# An antibody Fv against the rhodanese domain of tRNA sulfurtransferase

The starting design is an antibody Fv directed at the rhodanese domain of Edwardsiella ictaluri tRNA sulfurtransferase.

Target: LAEGDVVLDIRAPDEQEAKPLQLADSEVICLPFYKLANAFGDLDQVRRYVLYCDRGVMSRLQALYLREQGYDNVRVYRP

Starting design: VH: EVKLVESGPELKKPGETVKISCKASGFTFTDFDINWVKQAPGKGLKWMGWIYAGNGITTYADDFKGRFAFSLETSASTAYLQINNLKNEDTATYFCARINVNTQSFAYWGQGTTLTVSS VL: DIVMTQAPATLSVTPGDRVSLSCRASQSVGKKLYWYQQKSHESPRLLLKYASTLESGIPSRFSGSGSGSDFTLTINSVEPEDVGMYYCQNPRFEKYTFGGGTKLEIK

Computed backbone of the complex, before any changes:
Amino acid sequence: LAEGDVVLDIRAPDEQEAKPLQLADSEVICLPFYKLANAFGDLDQVRRYVLYCDRGVMSRLQALYLREQGYDNVRVYRP
Amino acid sequence: EVKLVESGPELKKPGETVKISCKASGFTFTDFDINWVKQAPGKGLKWMGWIYAGNGITTYADDFKGRFAFSLETSASTAYLQINNLKNEDTATYFCARINVNTQSFAYWGQGTTLTVSS
Amino acid sequence: DIVMTQAPATLSVTPGDRVSLSCRASQSVGKKLYWYQQKSHESPRLLLKYASTLESGIPSRFSGSGSGSDFTLTINSVEPEDVGMYYCQNPRFEKYTFGGGTKLEIK
Repeated sequence: LAEGDVVLDIRAPDEQEAKPLQLADSEVICLPFYKLANAFGDLDQVRRYVLYCDRGVMSRLQALYLREQGYDNVRVYRP
Repeated sequence: EVKLVESGPELKKPGETVKISCKASGFTFTDFDINWVKQAPGKGLKWMGWIYAGNGITTYADDFKGRFAFSLETSASTAYLQINNLKNEDTATYFCARINVNTQSFAYWGQGTTLTVSS
Repeated sequence: DIVMTQAPATLSVTPGDRVSLSCRASQSVGKKLYWYQQKSHESPRLLLKYASTLESGIPSRFSGSGSGSDFTLTINSVEPEDVGMYYCQNPRFEKYTFGGGTKLEIK
């Protein structure tokens, strides 16, 4: 994670509540995967977004999709 | 300019049904949730839940699971709050609201719809 | 769910006073604590985001502090137009609960 990166927790809300993501040094936004395609363009596009899910599989699929749509400010979370 | 315009005041009797509308403009309606917030006279704000305009998925706060239903008319960029089997305690102002996705704050509010339920 | 507790319930002040309003969360929310003002017969409006960042167009006499579970809204010099209700809110897990509110009134 680089300074100023925003973590998008793309898990379903129930999953987020059951196992909260706590990152002391990073801004975290709740944005479930089923809203991501519609909402990503509404986010501040001068910032970089790092997608988080428990296993990384959904995060990789969603990041690939967004890059195909022309967004280059998206990465996948790596612990 | 983001705008949320709600329907006018309602006067109802217990047992009746009301449907309050919230017409959105100035943004892509299907990108966002529409939230509903209740404020009984002299009381604080109570978040009721939201409906996601992209696919119609809803979330209701625990106190509002039952007689309350959110719905959409996507072609009209309009969200609805329906309250069935009205009770006196439903007397309140009902707001619709939308978040700013970057901050997740309620940056945009409708003007409120006053509902009076009285025998 | 997270419960937001505000104190005091009512605050009676004289214009020019410096006042502080408290909000406590039942769980840590980091800096994700927002403050709203609601004047009589109006819709709420956002005052502060992320505990301390002023929303555009909000007078600088409003400020906020705190993190974790204890937060304070401060009005450095109260003006008569500040009369109204003040709510804190946390948006965690897309559940947007409000505190019970603090009423600010002029003596």

Numbering runs sequentially along each chain. Binder residues are marked VH or VL, and unmarked residues are the target's. All structures and binding changes here are computed, not measured in the lab.

VH lies over the target's Y34–K35 loop and the helical stretch from N38 to D42. VL covers the helix bearing Q16 and E17 and the strand from V28 to C30. Each variant is compared with the best design so far, called the parent sequence.

## VL K32Y/E94M

What is the expected affinity change for VL K32Y/E94M? An increase, so this becomes the parent sequence. In CDR-L1, tyrosine keeps lysine's hydrogen bond to the V28 backbone. In CDR-L3, methionine trades a salt bridge with K35 for packing against it, and still covers C30 and P32. That greasy patch may suit an uncharged side chain, though either change could be responsible.

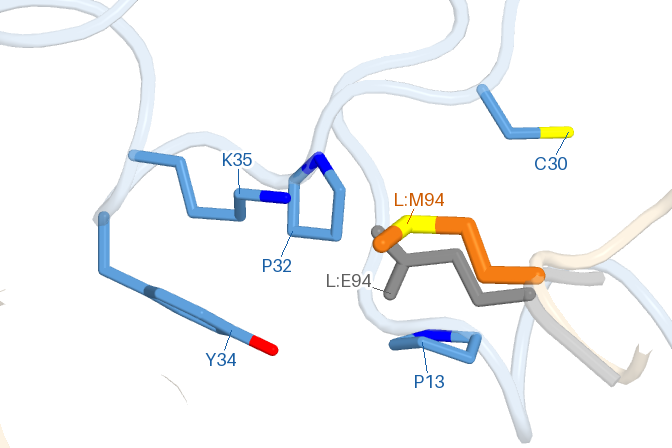
VL E94M near C30, P32 and K35, with the old side chain gray, the new one orange and target residues blue. In every panel, a dashed line is a polar contact in that particular model; some don't hold up in repeat predictions, and the text doesn't count them.

## VL K95R

Is VL K95R likely to harm binding? No, it is likely beneficial, and it is carried forward. The CDR-L3 lysine pairs with D14 and E17, whereas arginine only grazes E17. VH N102 also loses its hydrogen bond to the D42 backbone. These contacts do not explain the gain.

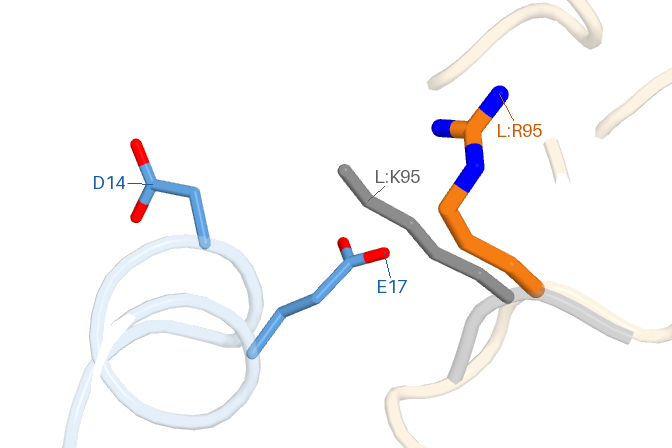
VL K95R beside D14 and E17.

## VL Y32F/F93L

How does binding shift with VL Y32F/F93L? It is predicted to shift sharply downward. Without the hydroxyl, VL F32 cannot hydrogen-bond to V28. In CDR-L3, leucine retains the ring's contacts with Q16 and P20 but misses E17. Either loss could matter.

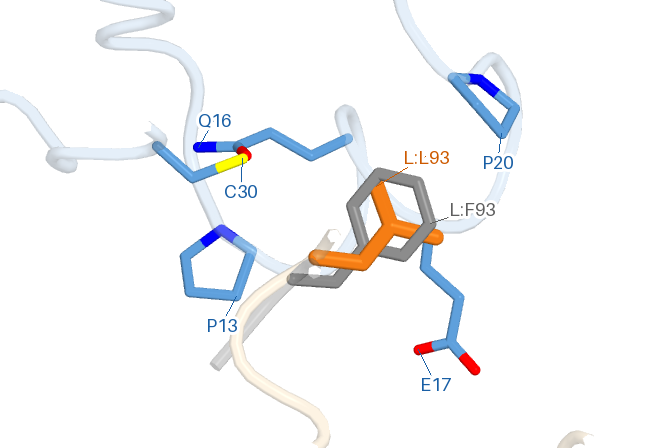
VL F93L near Q16, E17 and P20.

## VL Y32G/R92Y

What is the binding consequence of VL Y32G/R92Y? Greatly reduced binding is predicted. Glycine has no side chain to reach V28. The CDR-L3 arginine hydrogen-bonds to the L21 backbone, while its replacement merely brushes P20 and L21. Both changes remove a hold on the target's main chain.

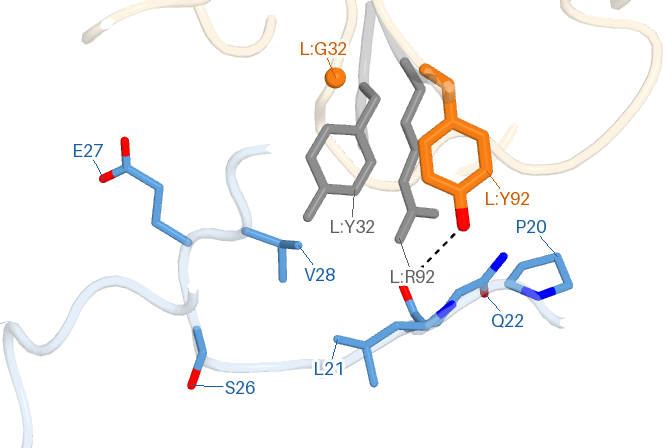
VL Y32G/R92Y near P20, L21 and V28.

## VH Q104L/VL F93Y

What affinity change is expected for VH Q104L/VL F93Y? A large decrease. In the parent sequence, the CDR-H3 glutamine rests on I29 and the phenylalanine on Q16, E17 and P20. The variant cannot be placed reliably, so its contacts offer no explanation.

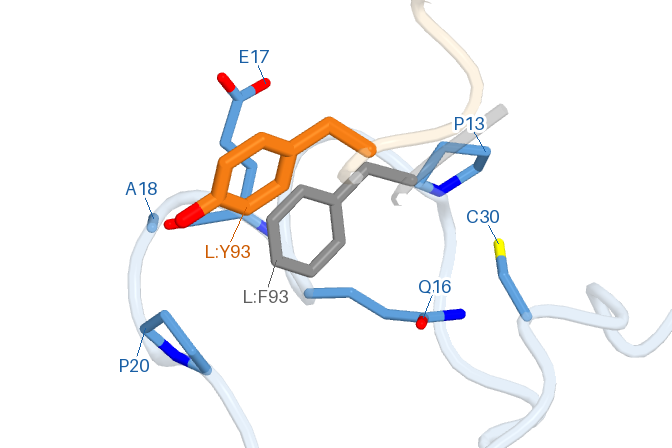
VL F93Y overlaid on the parent's pose near Q16, E17 and P20.

## VH Y52L/VL F93L

Is VH Y52L/VL F93L likely to be harmful? Yes, likely very harmful, and no dependable binding mode emerges. The CDR-H2 tyrosine lies against Y34 and K35 and hydrogen-bonds to N38, a bond leucine cannot make. The ring facing P20 goes too, so the blame cannot be assigned.

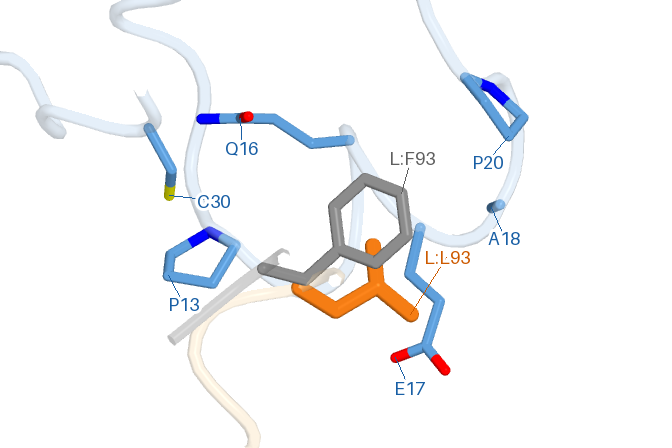
VL F93L overlaid on the parent's pose beside Q16, E17 and P20.

## VH T103S/VL Y32K

Does binding shift with VH T103S/VL Y32K? In the model it falls steeply. Neither threonine nor serine makes lasting contact from CDR-H3. Lysine still bonds to the V28 backbone, but VL Y50 stops packing on E27 and VL R92 releases L21. The tyrosine ring may support its neighbours, although the serine could also contribute.

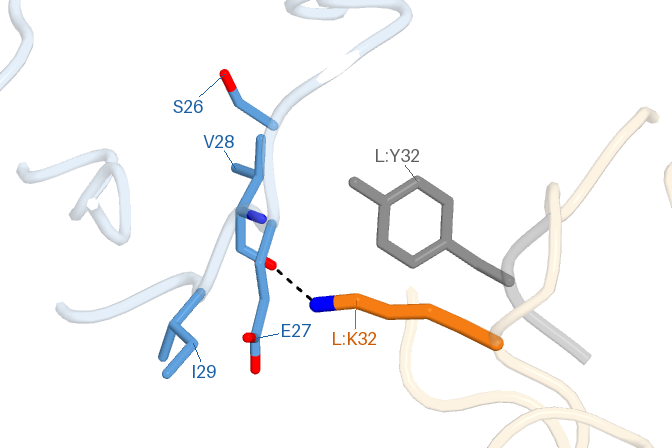
VL Y32K near E27, V28 and I29.

## VH F32W/VL F93D

What does VH F32W/VL F93D mean for binding? A large predicted reduction, with no trustworthy placement. Tryptophan enlarges a CDR-H1 ring that packs on D42, while aspartate replaces the ring beside E17 with a negative charge. Crowding and repulsion are both plausible.

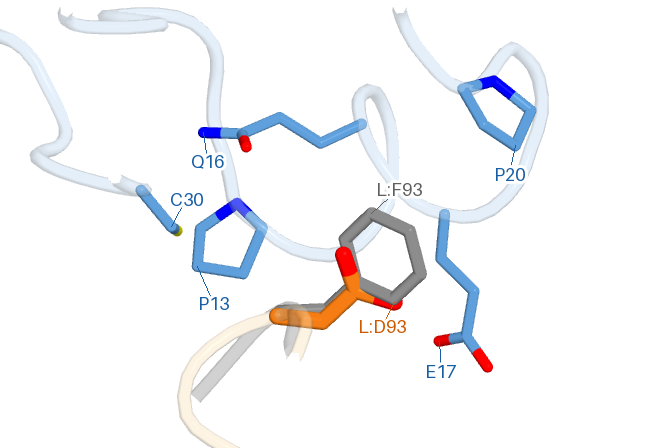
VL F93D overlaid on the parent's pose near Q16, E17 and P20.

## VL Y32S

What is the expected affinity change for VL Y32S? A decrease. Serine keeps a hydroxyl but appears too short to reach V28, and it makes no stable contact. Farther away, VH T30 loses N38 and VH D31 loses D42, while VH N102 regains the D42 backbone. This single change shows the tyrosine's value in the model.

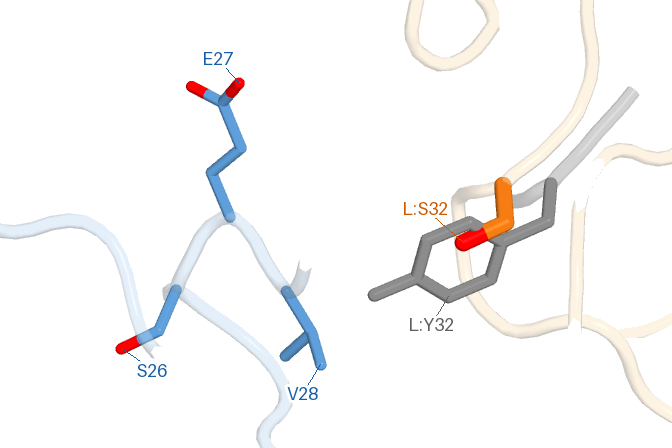
VL Y32S near S26, E27 and V28.

## VH V101W

Is VH V101W likely to hurt binding? Yes, probably severely. The CDR-H3 valine fits against D42 and L43, and with tryptophan the complex has no reliable arrangement. The large ring may simply lack room.

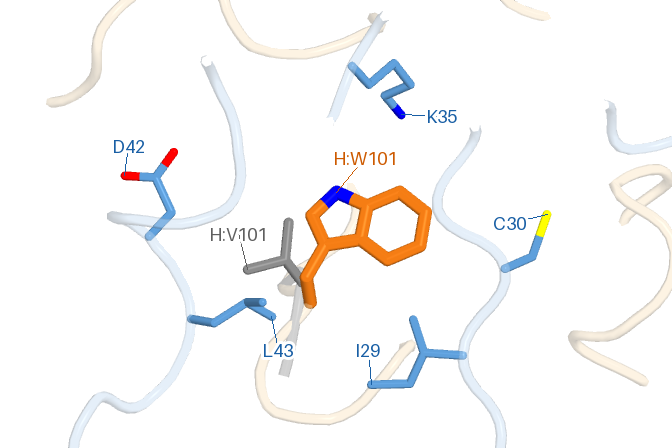
VH V101W overlaid on the parent's pose near K35, D42 and L43.

## VH D33E/V101L

Which way, if any, does binding shift with VH D33E/V101L? Upward in the prediction, making this the parent sequence. The longer CDR-H1 acid keeps the salt bridge to K35 and also packs against it. Leucine moves the CDR-H3 contact from D42 and L43 to the small, nonpolar A39. Modest extra reach may help at either site.

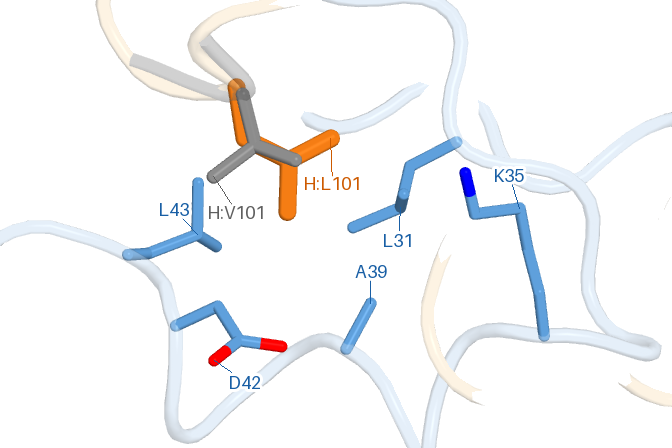
VH V101L near A39, D42 and L43.

## VH N55Q

What is the binding consequence of VH N55Q? Predicted binding is essentially unaltered, and the parent sequence stays. The CDR-H2 asparagine skims Y34, whereas the longer glutamine hydrogen-bonds to its backbone. VH L101 also picks up L31, yet these additions bring no evident benefit.

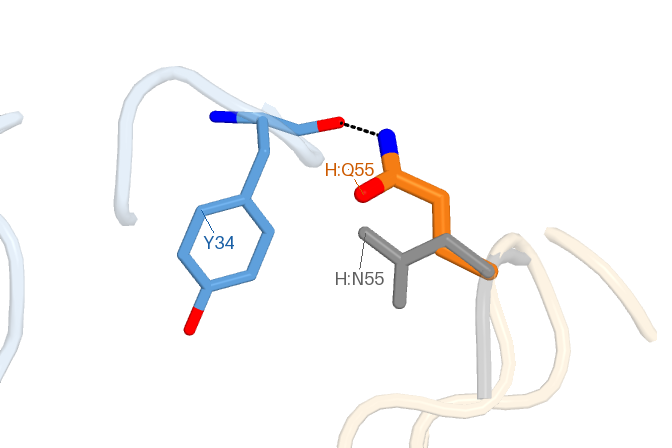
VH N55Q beside Y34.

## VL M94Y

What affinity change is expected for VL M94Y? A large decrease. Tyrosine still covers C30 and P32 and adds hydrogen bonds to K35 and the C30 backbone. However, VH E33 stops packing on K35, VH I57 leaves Y34, and VL Y32 loses V28. The rigid ring seems to gain its contacts by disturbing others.

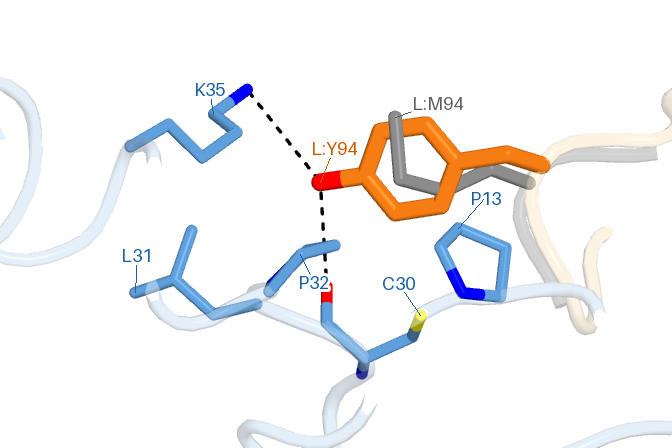
VL M94Y among C30, P32 and K35.

## VL F93W

Is VL F93W likely to be harmful? No, it is likely neutral, and it is not carried forward. Tryptophan covers Q16, E17 and P20 as phenylalanine does, and VH L101 gains contact with L31. This surface apparently accepts a larger ring without rewarding it.

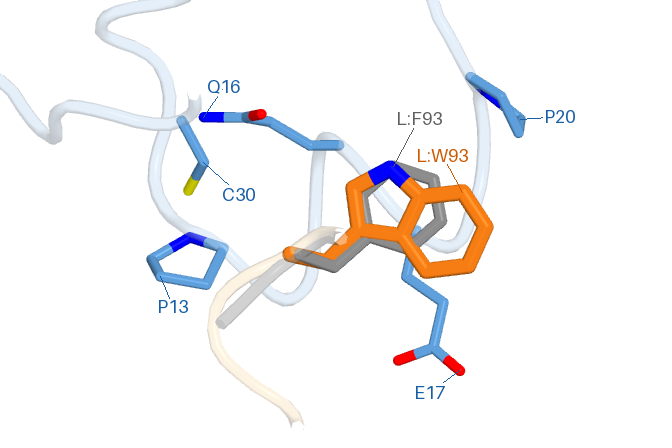
VL F93W against Q16, E17 and P20.

## VH L101F/VL K31P

How does binding shift with VH L101F/VL K31P? It is predicted to drop sharply, leaving the placement uncertain. Phenylalanine may crowd the spot where leucine meets A39. In CDR-L1, proline removes the lysine that hydrogen-bonds to the S26 backbone and may bend the loop. Their effects cannot be separated.

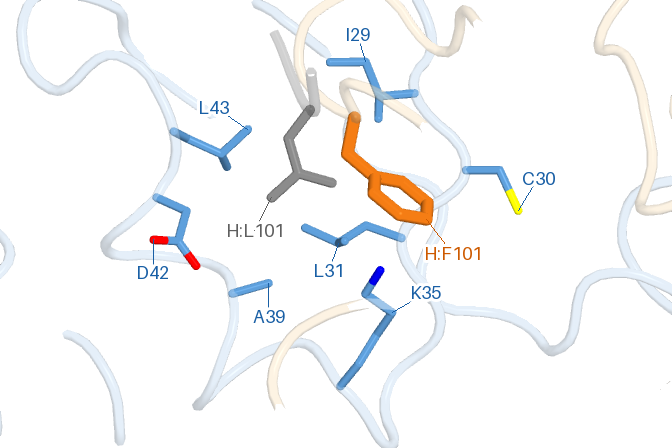
VH L101F overlaid on the parent's pose near L31, A39 and L43.

## VH N102K/VL F93E

What follows for binding from VH N102K/VL F93E? A large predicted loss, with no credible binding mode. The CDR-H3 asparagine packs on L43 and D44 and bonds to the D44 backbone, a fit that lysine may not reproduce. Glutamate, meanwhile, could repel E17.

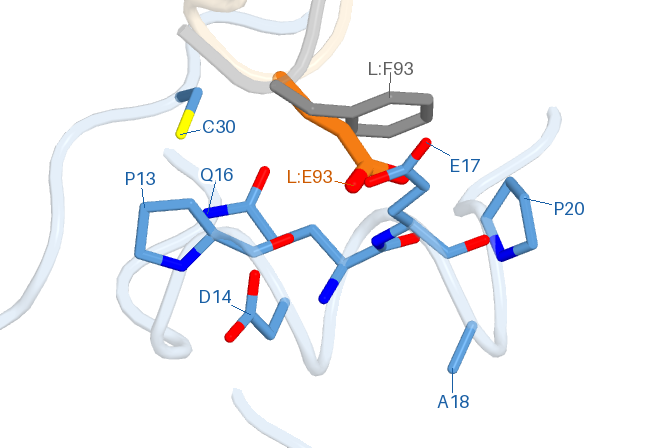
VL F93E overlaid on the parent's pose near D14, E17 and P20.

## VH Y52S

What is the expected affinity change for VH Y52S? A large decrease. Serine gives up the packing on Y34 and K35 and the hydrogen bond to N38, and VH L101 loses A39. A hydroxyl without the ring's reach and surface seems insufficient.

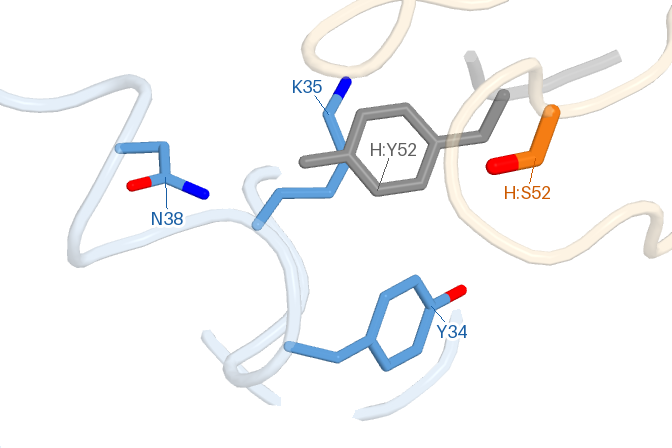
VH Y52S near Y34, K35 and N38.

## The resulting design

The best design combines VH D33E/V101L with VL K32Y/E94M/K95R. It is predicted to bind far better than the start, with moderate confidence in the modelled interface.

Final design: VH: EVKLVESGPELKKPGETVKISCKASGFTFTDFEINWVKQAPGKGLKWMGWIYAGNGITTYADDFKGRFAFSLETSASTAYLQINNLKNEDTATYFCARINLNTQSFAYWGQGTTLTVSS VL: DIVMTQAPATLSVTPGDRVSLSCRASQSVGKYLYWYQQKSHESPRLLLKYASTLESGIPSRFSGSGSGSDFTLTINSVEPEDVGMYYCQNPRFMRYTFGGGTKLEIK

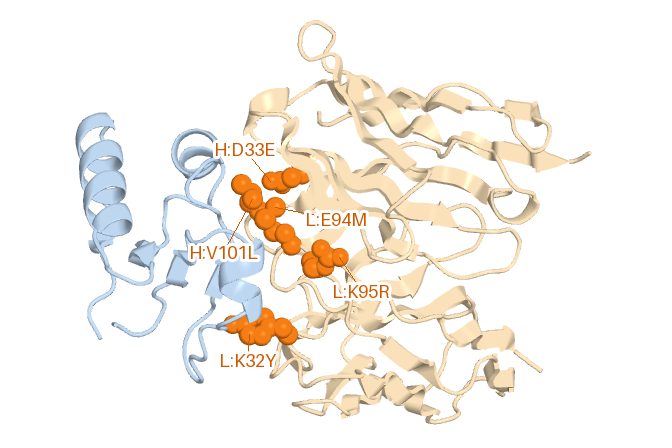
The final complex, with the target pale blue, the binder pale orange and the changed side chains as orange spheres.

## What this target wants from a binder

The predictions favor tyrosine at VH 52, against Y34, K35 and N38, and at VL 32, reaching the V28 backbone. They favor glutamate at VH 33 for K35 together with leucine at VH 101 for A39. Flexible methionine suits VL 94 over C30 and P32, and phenylalanine or tryptophan suits VL 93 over Q16, E17 and P20. Arginine is preferred to lysine at VL 95, for unclear reasons.

The backbone hydrogen bonds from VL K31, VL R92 and VH N102 look worth keeping, although these residues are only ever replaced alongside others. The same caveat applies to avoiding leucine or acids at VL 93. Single changes argue more directly against serine in place of either key tyrosine, tryptophan at VH 101 and tyrosine at VL 94, whose added hydrogen bonds come at the cost of surrounding contacts.